An arginine on a helix of this Propionibacterium flavodoxin stood out at the binding site, offering a nanobody both a positive charge and a long side chain to lie against.

Target sequence: MGNGLVVHFSVHGSTARAARTIASLTGADIVGIRPVVPYDADPRHHGALLARVRRERAAGLRPELVDDIDPAGHDPIFLGHPLRDGAPPMPVCGFLEQHDLSGRRIAPFNTHLGGGDGGTYAMIARLAPGATILEGLPIQSDAAAAGAHQQIAAWLRGVLGVFRTVGEMIVRYG

Starting nanobody: QVQLVESGGGLVQPGRSLRLSCAASGYTISNAYVAWYRQAPGKQRELVASIYSDGDTDYADSVKGRFTISRDNGKNTVYLQMNSLKPEDTAVYYCNVNDGSYWGQGTQVTVSS

Predicted complex (target, then binder):
């Protein structure tokens, strides 16, 4: 678990807050996927945000990313995203395609307003062939914004198998 | 200040129809993403139907073919036509604009014999 990495994409902050909770509970490193052209988080412009999301998905367009996030040496990968338009966001798809995650465990989590996982975990599995997709966690965005500590802790105990708690951290033996 | 007011709920027998309305004020919904959610007692809120600014729609599998979302920009209102209602559709229905920034207070739909 000391080699874990939380990789997240967040527009409005709820997924980022959930990602920070996972990192705090596991001691994993944390990194955000940052498109070169940022998504507009202003609620008054939400129509434009969704138009971009839908256009990118329809075209299969993977936005250019600011950072080359290197997952080498990390296992498991906690992969977080908001649910938009029934798919993982295109920046997440781009991250998955740019790296060979064969042999890694991926624990997906997502934020949503009531769409659940939206079928996104199956698409993550297709984009990371050879990775083991662990049980994912759909988190309502209200709960994620508040930290969702108890829900995330229970999930981590389930997906990490044998573990111990060091202070508030959940770590895997071995 | 943005306000969303849901109406059209009620008690109906299985197999009947209802039409819910979400009337907006303080915000023009013609270019907005608008969605209907529902929450039954003791259950998590679930997405029911959504309509995008370009008129595209999306539906939960449990309501596909029975429910239709539509928008009347002249009345600044979004509708949910609910046909062939089932007891499982019993819930408080909420409209939401732009992914949670603006919520209505909800309208109760009860489907019971």
């Amino acid at each position: 678990m000391g080699n874990g990495l939380v990789v997240h994409f967040s527009v409005h902050g709820s997924t980022a807050r959930a990602a920070r909770t996972i990192a705090s509970l596991t001691g994993a490193d944390i990194v955000g996927i940052r498109p070169v052209v940022p998504y507009d988080a202003d609620p008054r412009h939400h129509g434009a945000l969704l138009a971009r999301v839908r256009r990118e998905r329809a075209a299969g367009l993977r936005p250019e990313l600011v950072d080359d996030i290197d997952p080498a040496g990390h296992d498991p990968i906690f992969l977080g995203h908001p649910l938009r338009d029934g798919a993982p966001p295109m920046p997440v798809c781009g991250f998955l395609e740019q790296h060979d995650l064969s042999g890694r465990r991926i624990a997906p989590f997502n934020t949503h307003l009531g769409g659940g996982d939206g079928g996104t975990y199956a698409m993550i599995a297709r984009l990371a062939p050879g990775a083991t997709i662990l049980e994912g966690l759909p988190i309502q965005s209200d709960a994620a914004a508040a930290g969702a500590h108890q829900q995330i802790a229970a999930w981590l105990r389930g997906v990490l198998g044998v573990f111990r708690t060091v202070g508030e951290m959940i770590v895997r033996y071995g | 200040q943005v306000q969303l007011v849901e109406s059209g709920g009620g008690l109906v027998q299985p197999g009947r129809s209802l039409r819910l309305s979400c009337a907006a004020s303080g915000y023009t919904i013609s270019n907005a993403y608008v969605a209907w959610y529902r929450q039954a007692p003791g259950k998590q809120r679930e997405l029911v139907a959504s309509i995008y600014s370009d008129g595209d729609t999306d539906y939960a599998d449990s309501v596909k073919g029975r429910f239709t979302i539509s928008r009347d920009n002249g009345k600044n209102t979004v509708y949910l036509q609910m046909n062939s209602l089932k007891p499982e559709d019993t819930a408080v229905y909420y409209c939401n604009v732009n992914d949670g920034s603006y919520w209505g207070q909800g309208t109760q739909v009860t489907v019971s014999s």

All structures and outcomes here were computed rather than measured, with each mutation judged by how a prediction model rated the interface. Numbering runs sequentially along each chain, not by an antibody scheme.

That arginine, target R54, began in a salt bridge with binder D56. Binder Y52 lay against it and target L50, while Y33 also covered L50. In CDR3, N98 and D99 met target H46. Framework residues Y37, R45 and L47 held the target's L113–G114 loop, with R45 also reaching Q140 and D142.

The first trial, S101->Y, was predicted to be severely damaging. This CDR3 serine had no consistent target contact, and with tyrosine the complex could not be placed reliably. The ring may have crowded the loop, but the contacts did not establish a cause.

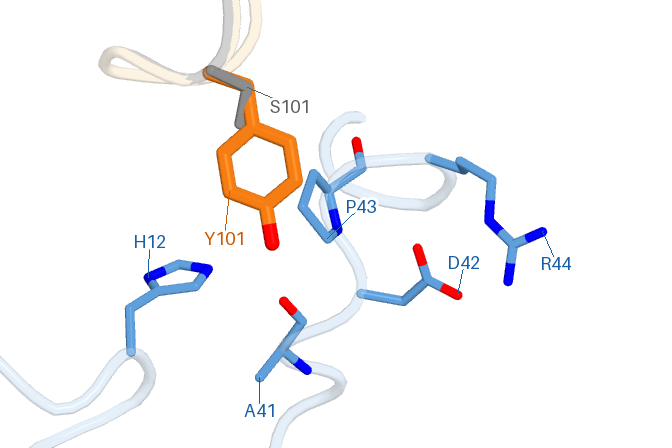
S101->Y overlaid on the earlier pose near target H12, A41, D42, P43 and R44, with the old side chain gray, the new one orange and the target blue. Dashes in these pictures mark polar contacts in a single prediction; the text goes by what most predictions agree on, which may be fewer bonds.

D56->G came out far behind the starting design in the prediction. Glycine removed the CDR2 carboxylate that paired with target R54, and no dependable binding mode remained. The lost charge pair was the likely cause, though added flexibility could have contributed.

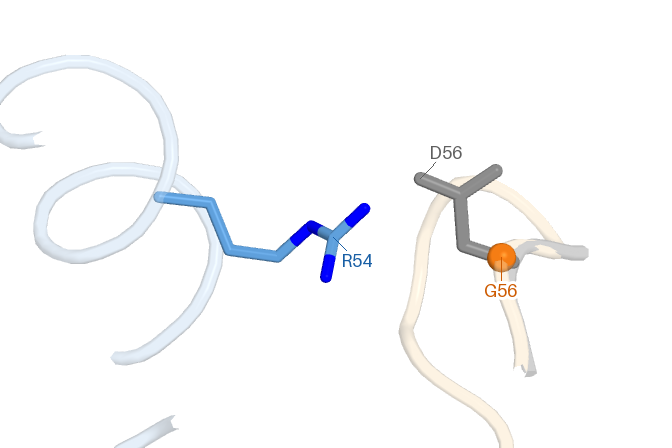
D56->G beside target R54.

With S101->G, predicted binding was much weaker. No steady contact was there to lose, yet the docking again became uncertain. Since both a larger and a smaller residue fared badly, serine may have helped shape CDR3.

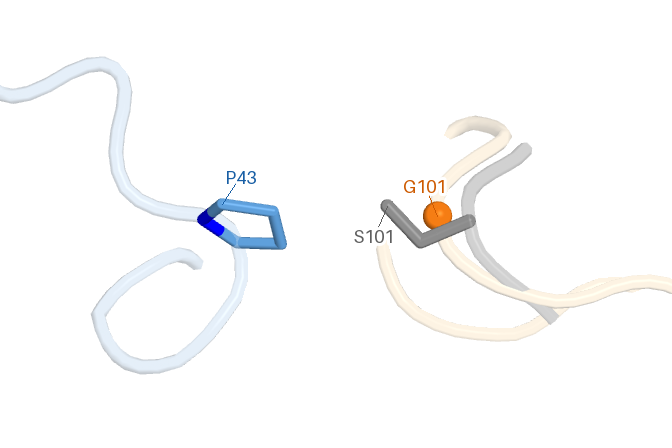
S101->G near target P43.

Y102->W was expected to enhance affinity greatly, and it became the running best. The tyrosine had made no lasting contact, whereas tryptophan settled against target P43. Proline rings stack well on aromatic faces, and the larger indole probably closed a gap. Binder Y27 also gained packing on target R44, and binder D54 formed a salt bridge with target R54, although D99 lost its packing on L113.

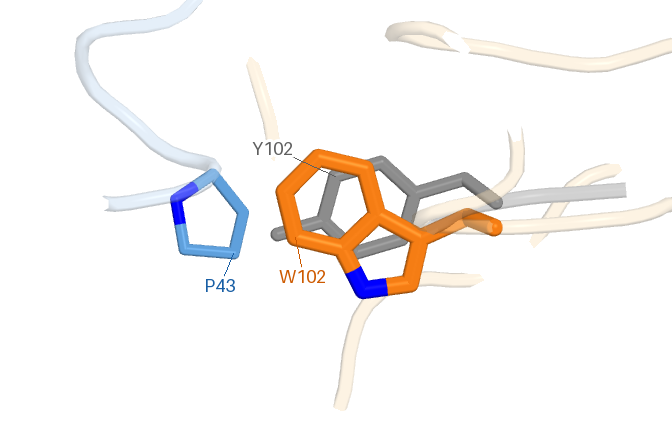
Y102->W beside target P43.

Y52->F was predicted to be highly damaging. In the running best, this CDR2 tyrosine rested on target L50 and R54 and hydrogen bonded to D85. Phenylalanine kept the ring without the hydroxyl and gave no trustworthy pose, suggesting that the polar tip helped position the ring.

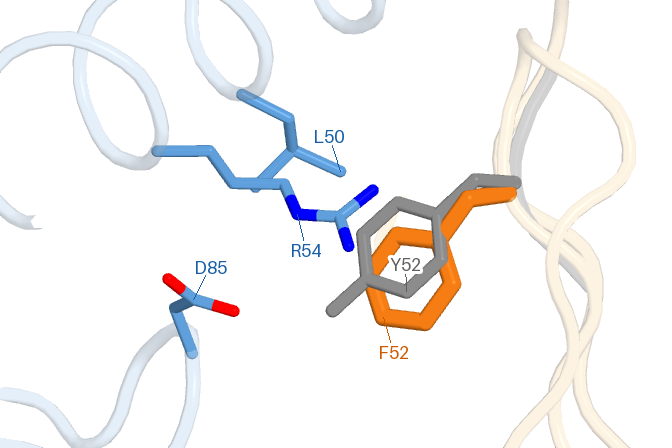
Y52->F overlaid on the earlier pose, with target L50, R54 and D85.

Y52->L also came out behind the running best in the prediction. Leucine still touched target R54 but gave up L50 and D85, while binder D54 lost its salt bridge and D56 its packing on R54. Leucine lacks a hydroxyl too, so that group alone could not explain why phenylalanine had fared worse.

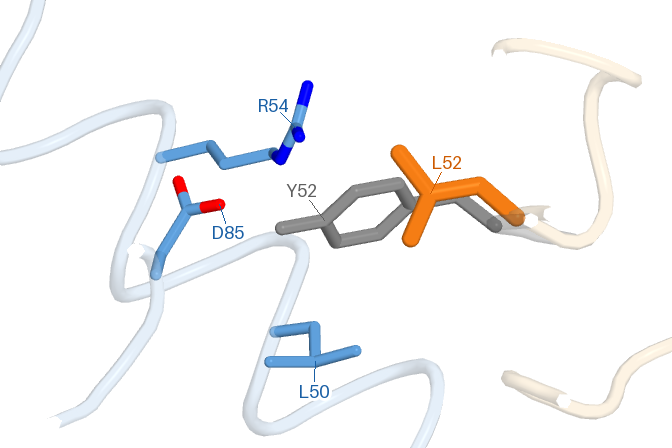
Y52->L with target L50, R54 and D85.

N31->F was expected to reduce affinity sharply. The CDR1 asparagine had only grazed target G47, and the variant had no convincing placement. A bulky hydrophobic ring may have suited this edge poorly, but so faint a contact explained little.

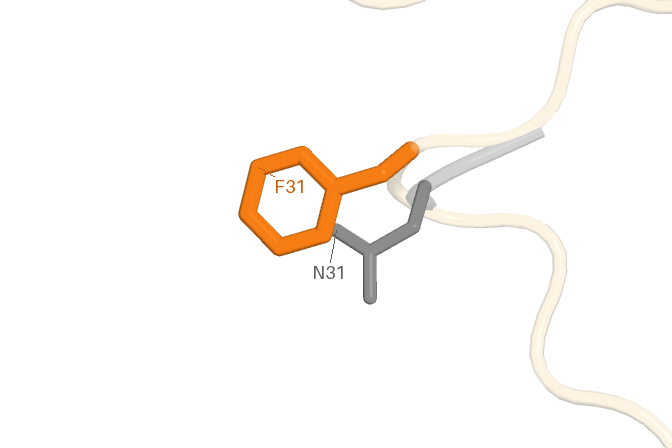
N31->F overlaid on the earlier pose, with no target residue close enough to draw.

Predicted binding was far weaker with Y52->D, which left the pose unresolved. An acid near target R54 might look attractive, but aspartate could hardly replace the ring's packing on L50 and R54. It also brought negative charge toward target D85, which tyrosine had hydrogen bonded.

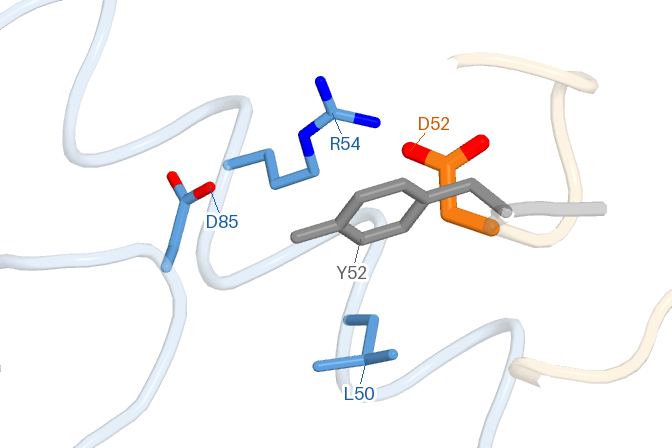
Y52->D overlaid on the earlier pose, with target L50, R54 and D85.

N98->S fell far behind in the prediction. The asparagine had hydrogen bonded to the backbone of target P43 while leaning on H46. Serine, though polar, was probably too short to do both, and the model found no reliable arrangement.

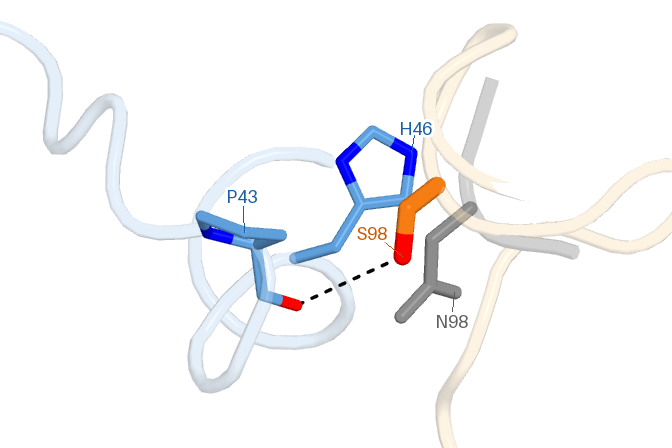
N98->S with target P43 and H46.

Next door, D99->S was predicted to be very damaging. The aspartate had packed against target H46, hydrogen bonded to it and formed a salt bridge with R84. Serine offered less reach and no charge, which plausibly explained why the docking became doubtful.

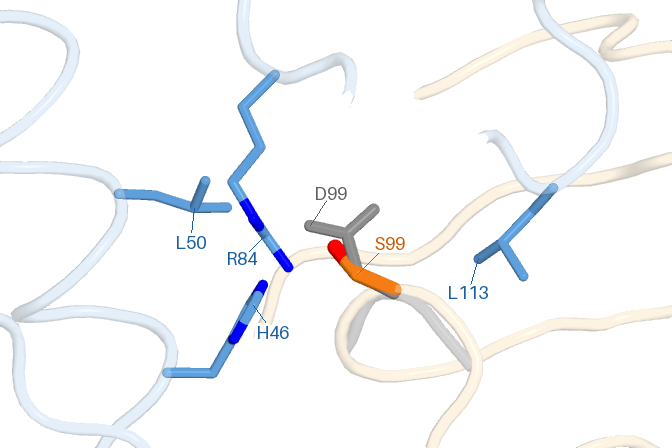
D99->S overlaid on the earlier pose, with target H46, L50, R84 and L113.

D58->T was predicted to be advantageous and joined W102 in the running best. Neither residue at this CDR2 position touched the target consistently, so contacts did not account for the gain. Threonine's preference for strands, or the removal of a negative charge, may have helped indirectly.

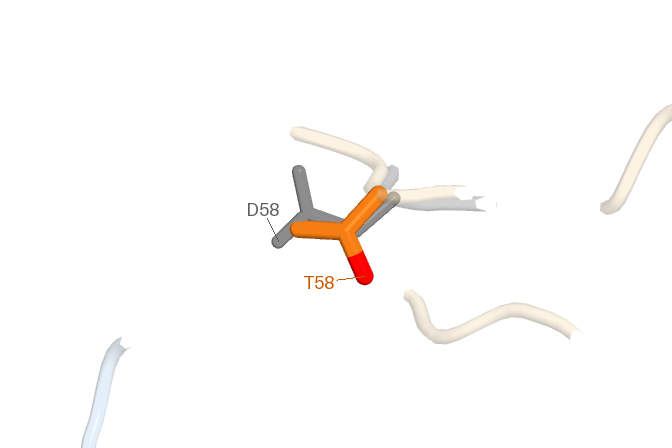
D58->T, with no target residue close enough to draw.

G26->D was predicted to be tolerated, with essentially no change, and the running best kept glycine. Both residues hydrogen bonded to target R44 through their own backbone, an interaction that needs no particular side chain. The added acid gained no salt bridge.

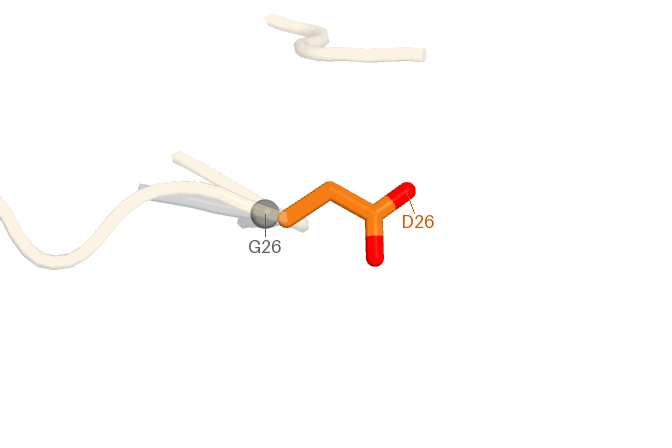
G26->D, with no target residue close enough to draw.

For N98->L, predicted binding was much weaker, and no credible pose emerged. Leucine is close to asparagine in size, but its side chain cannot hydrogen bond to the backbone of target P43. Together with the serine result, this suggested that the position needed both reach and polarity.

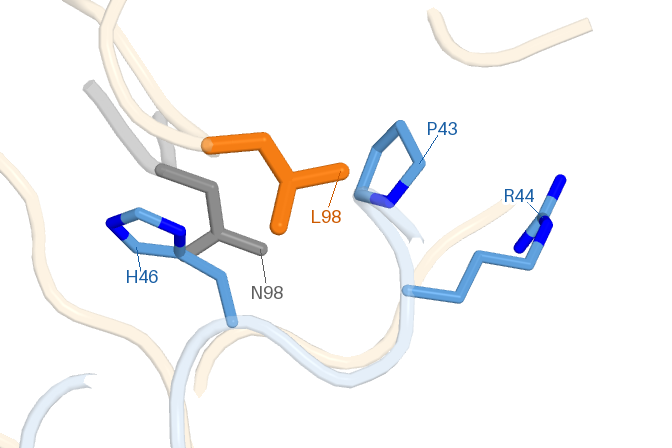
N98->L overlaid on the earlier pose, with target P43, R44 and H46.

G100->F was expected to reduce affinity substantially. Glycine had merely brushed target L113, whereas phenylalanine packed on P43, and binder D99 regained L113. However, binder G26 and Y27 lost their hydrogen bonds with target R44, and binder R45 came off Q140. The ring apparently made room for itself by shifting the nanobody away from more useful contacts.

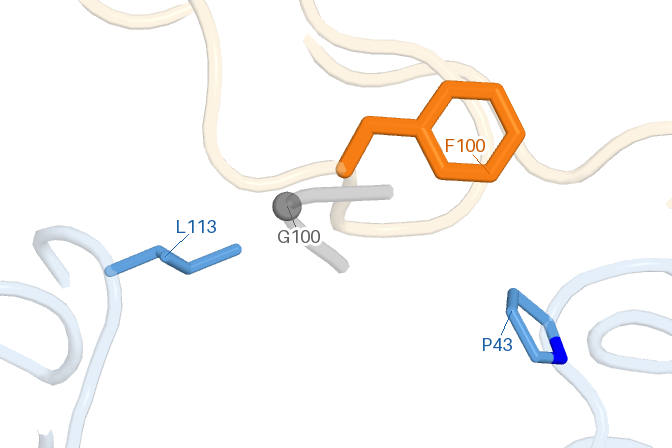
G100->F with target P43 and L113.

The reversion W102->Y came out behind the running best in the prediction. Tryptophan had lain against target P43 and R44, and tyrosine held neither. Binder G26 and Y27 lost their hold on R44 as well, supporting the inference that the indole helped seat CDR1.

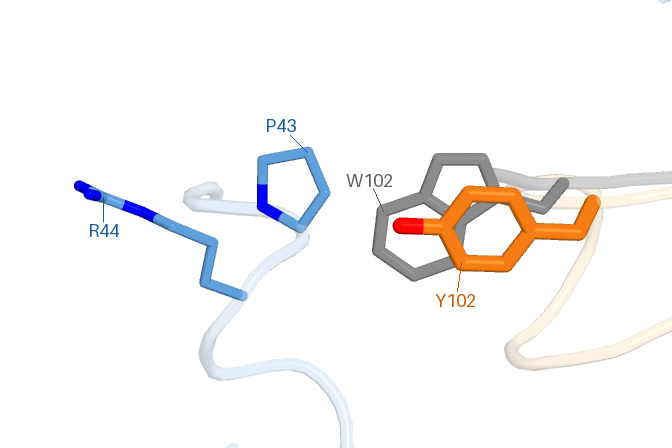
W102->Y with target P43 and R44.

The best design overall carried Y102->W + D58->T. It came out far ahead of the start in the prediction, with a moderately confident interface.

Final nanobody: QVQLVESGGGLVQPGRSLRLSCAASGYTISNAYVAWYRQAPGKQRELVASIYSDGDTTYADSVKGRFTISRDNGKNTVYLQMNSLKPEDTAVYYCNVNDGSWWGQGTQVTVSS

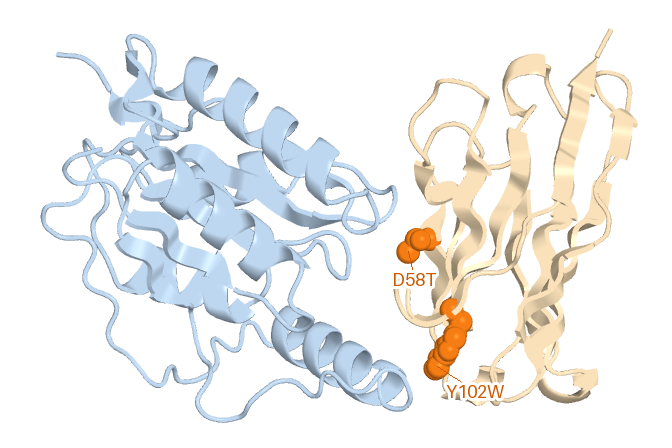
The final complex, with the target pale blue, the binder pale orange and the changed side chains as orange spheres.

For this target, the predictions favored a broad aromatic, tryptophan at binder 102, against P43 and R44. Around target L50, R54 and D85 they favored tyrosine at 52, with an acid at 56 and binder D54 adding charge pairing. Near target H46 they preferred asparagine at 98 to reach the P43 backbone and aspartate at 99 to meet R84. Away from direct contact, serine at 101 and threonine at 58 did best, while 26 accepted glycine or aspartate. Binder Y27, Y33 and the framework contacts of Y37, R45, L47 and W103 also lined the interface, but were never varied.

The predictions argued against bulky rings at binder 31, 100 and 101, glycine at 56 or 101, and trimming the polar side chains at 52, 98 and 99. New packing was favored only when the surrounding hydrogen bonds and salt bridges survived.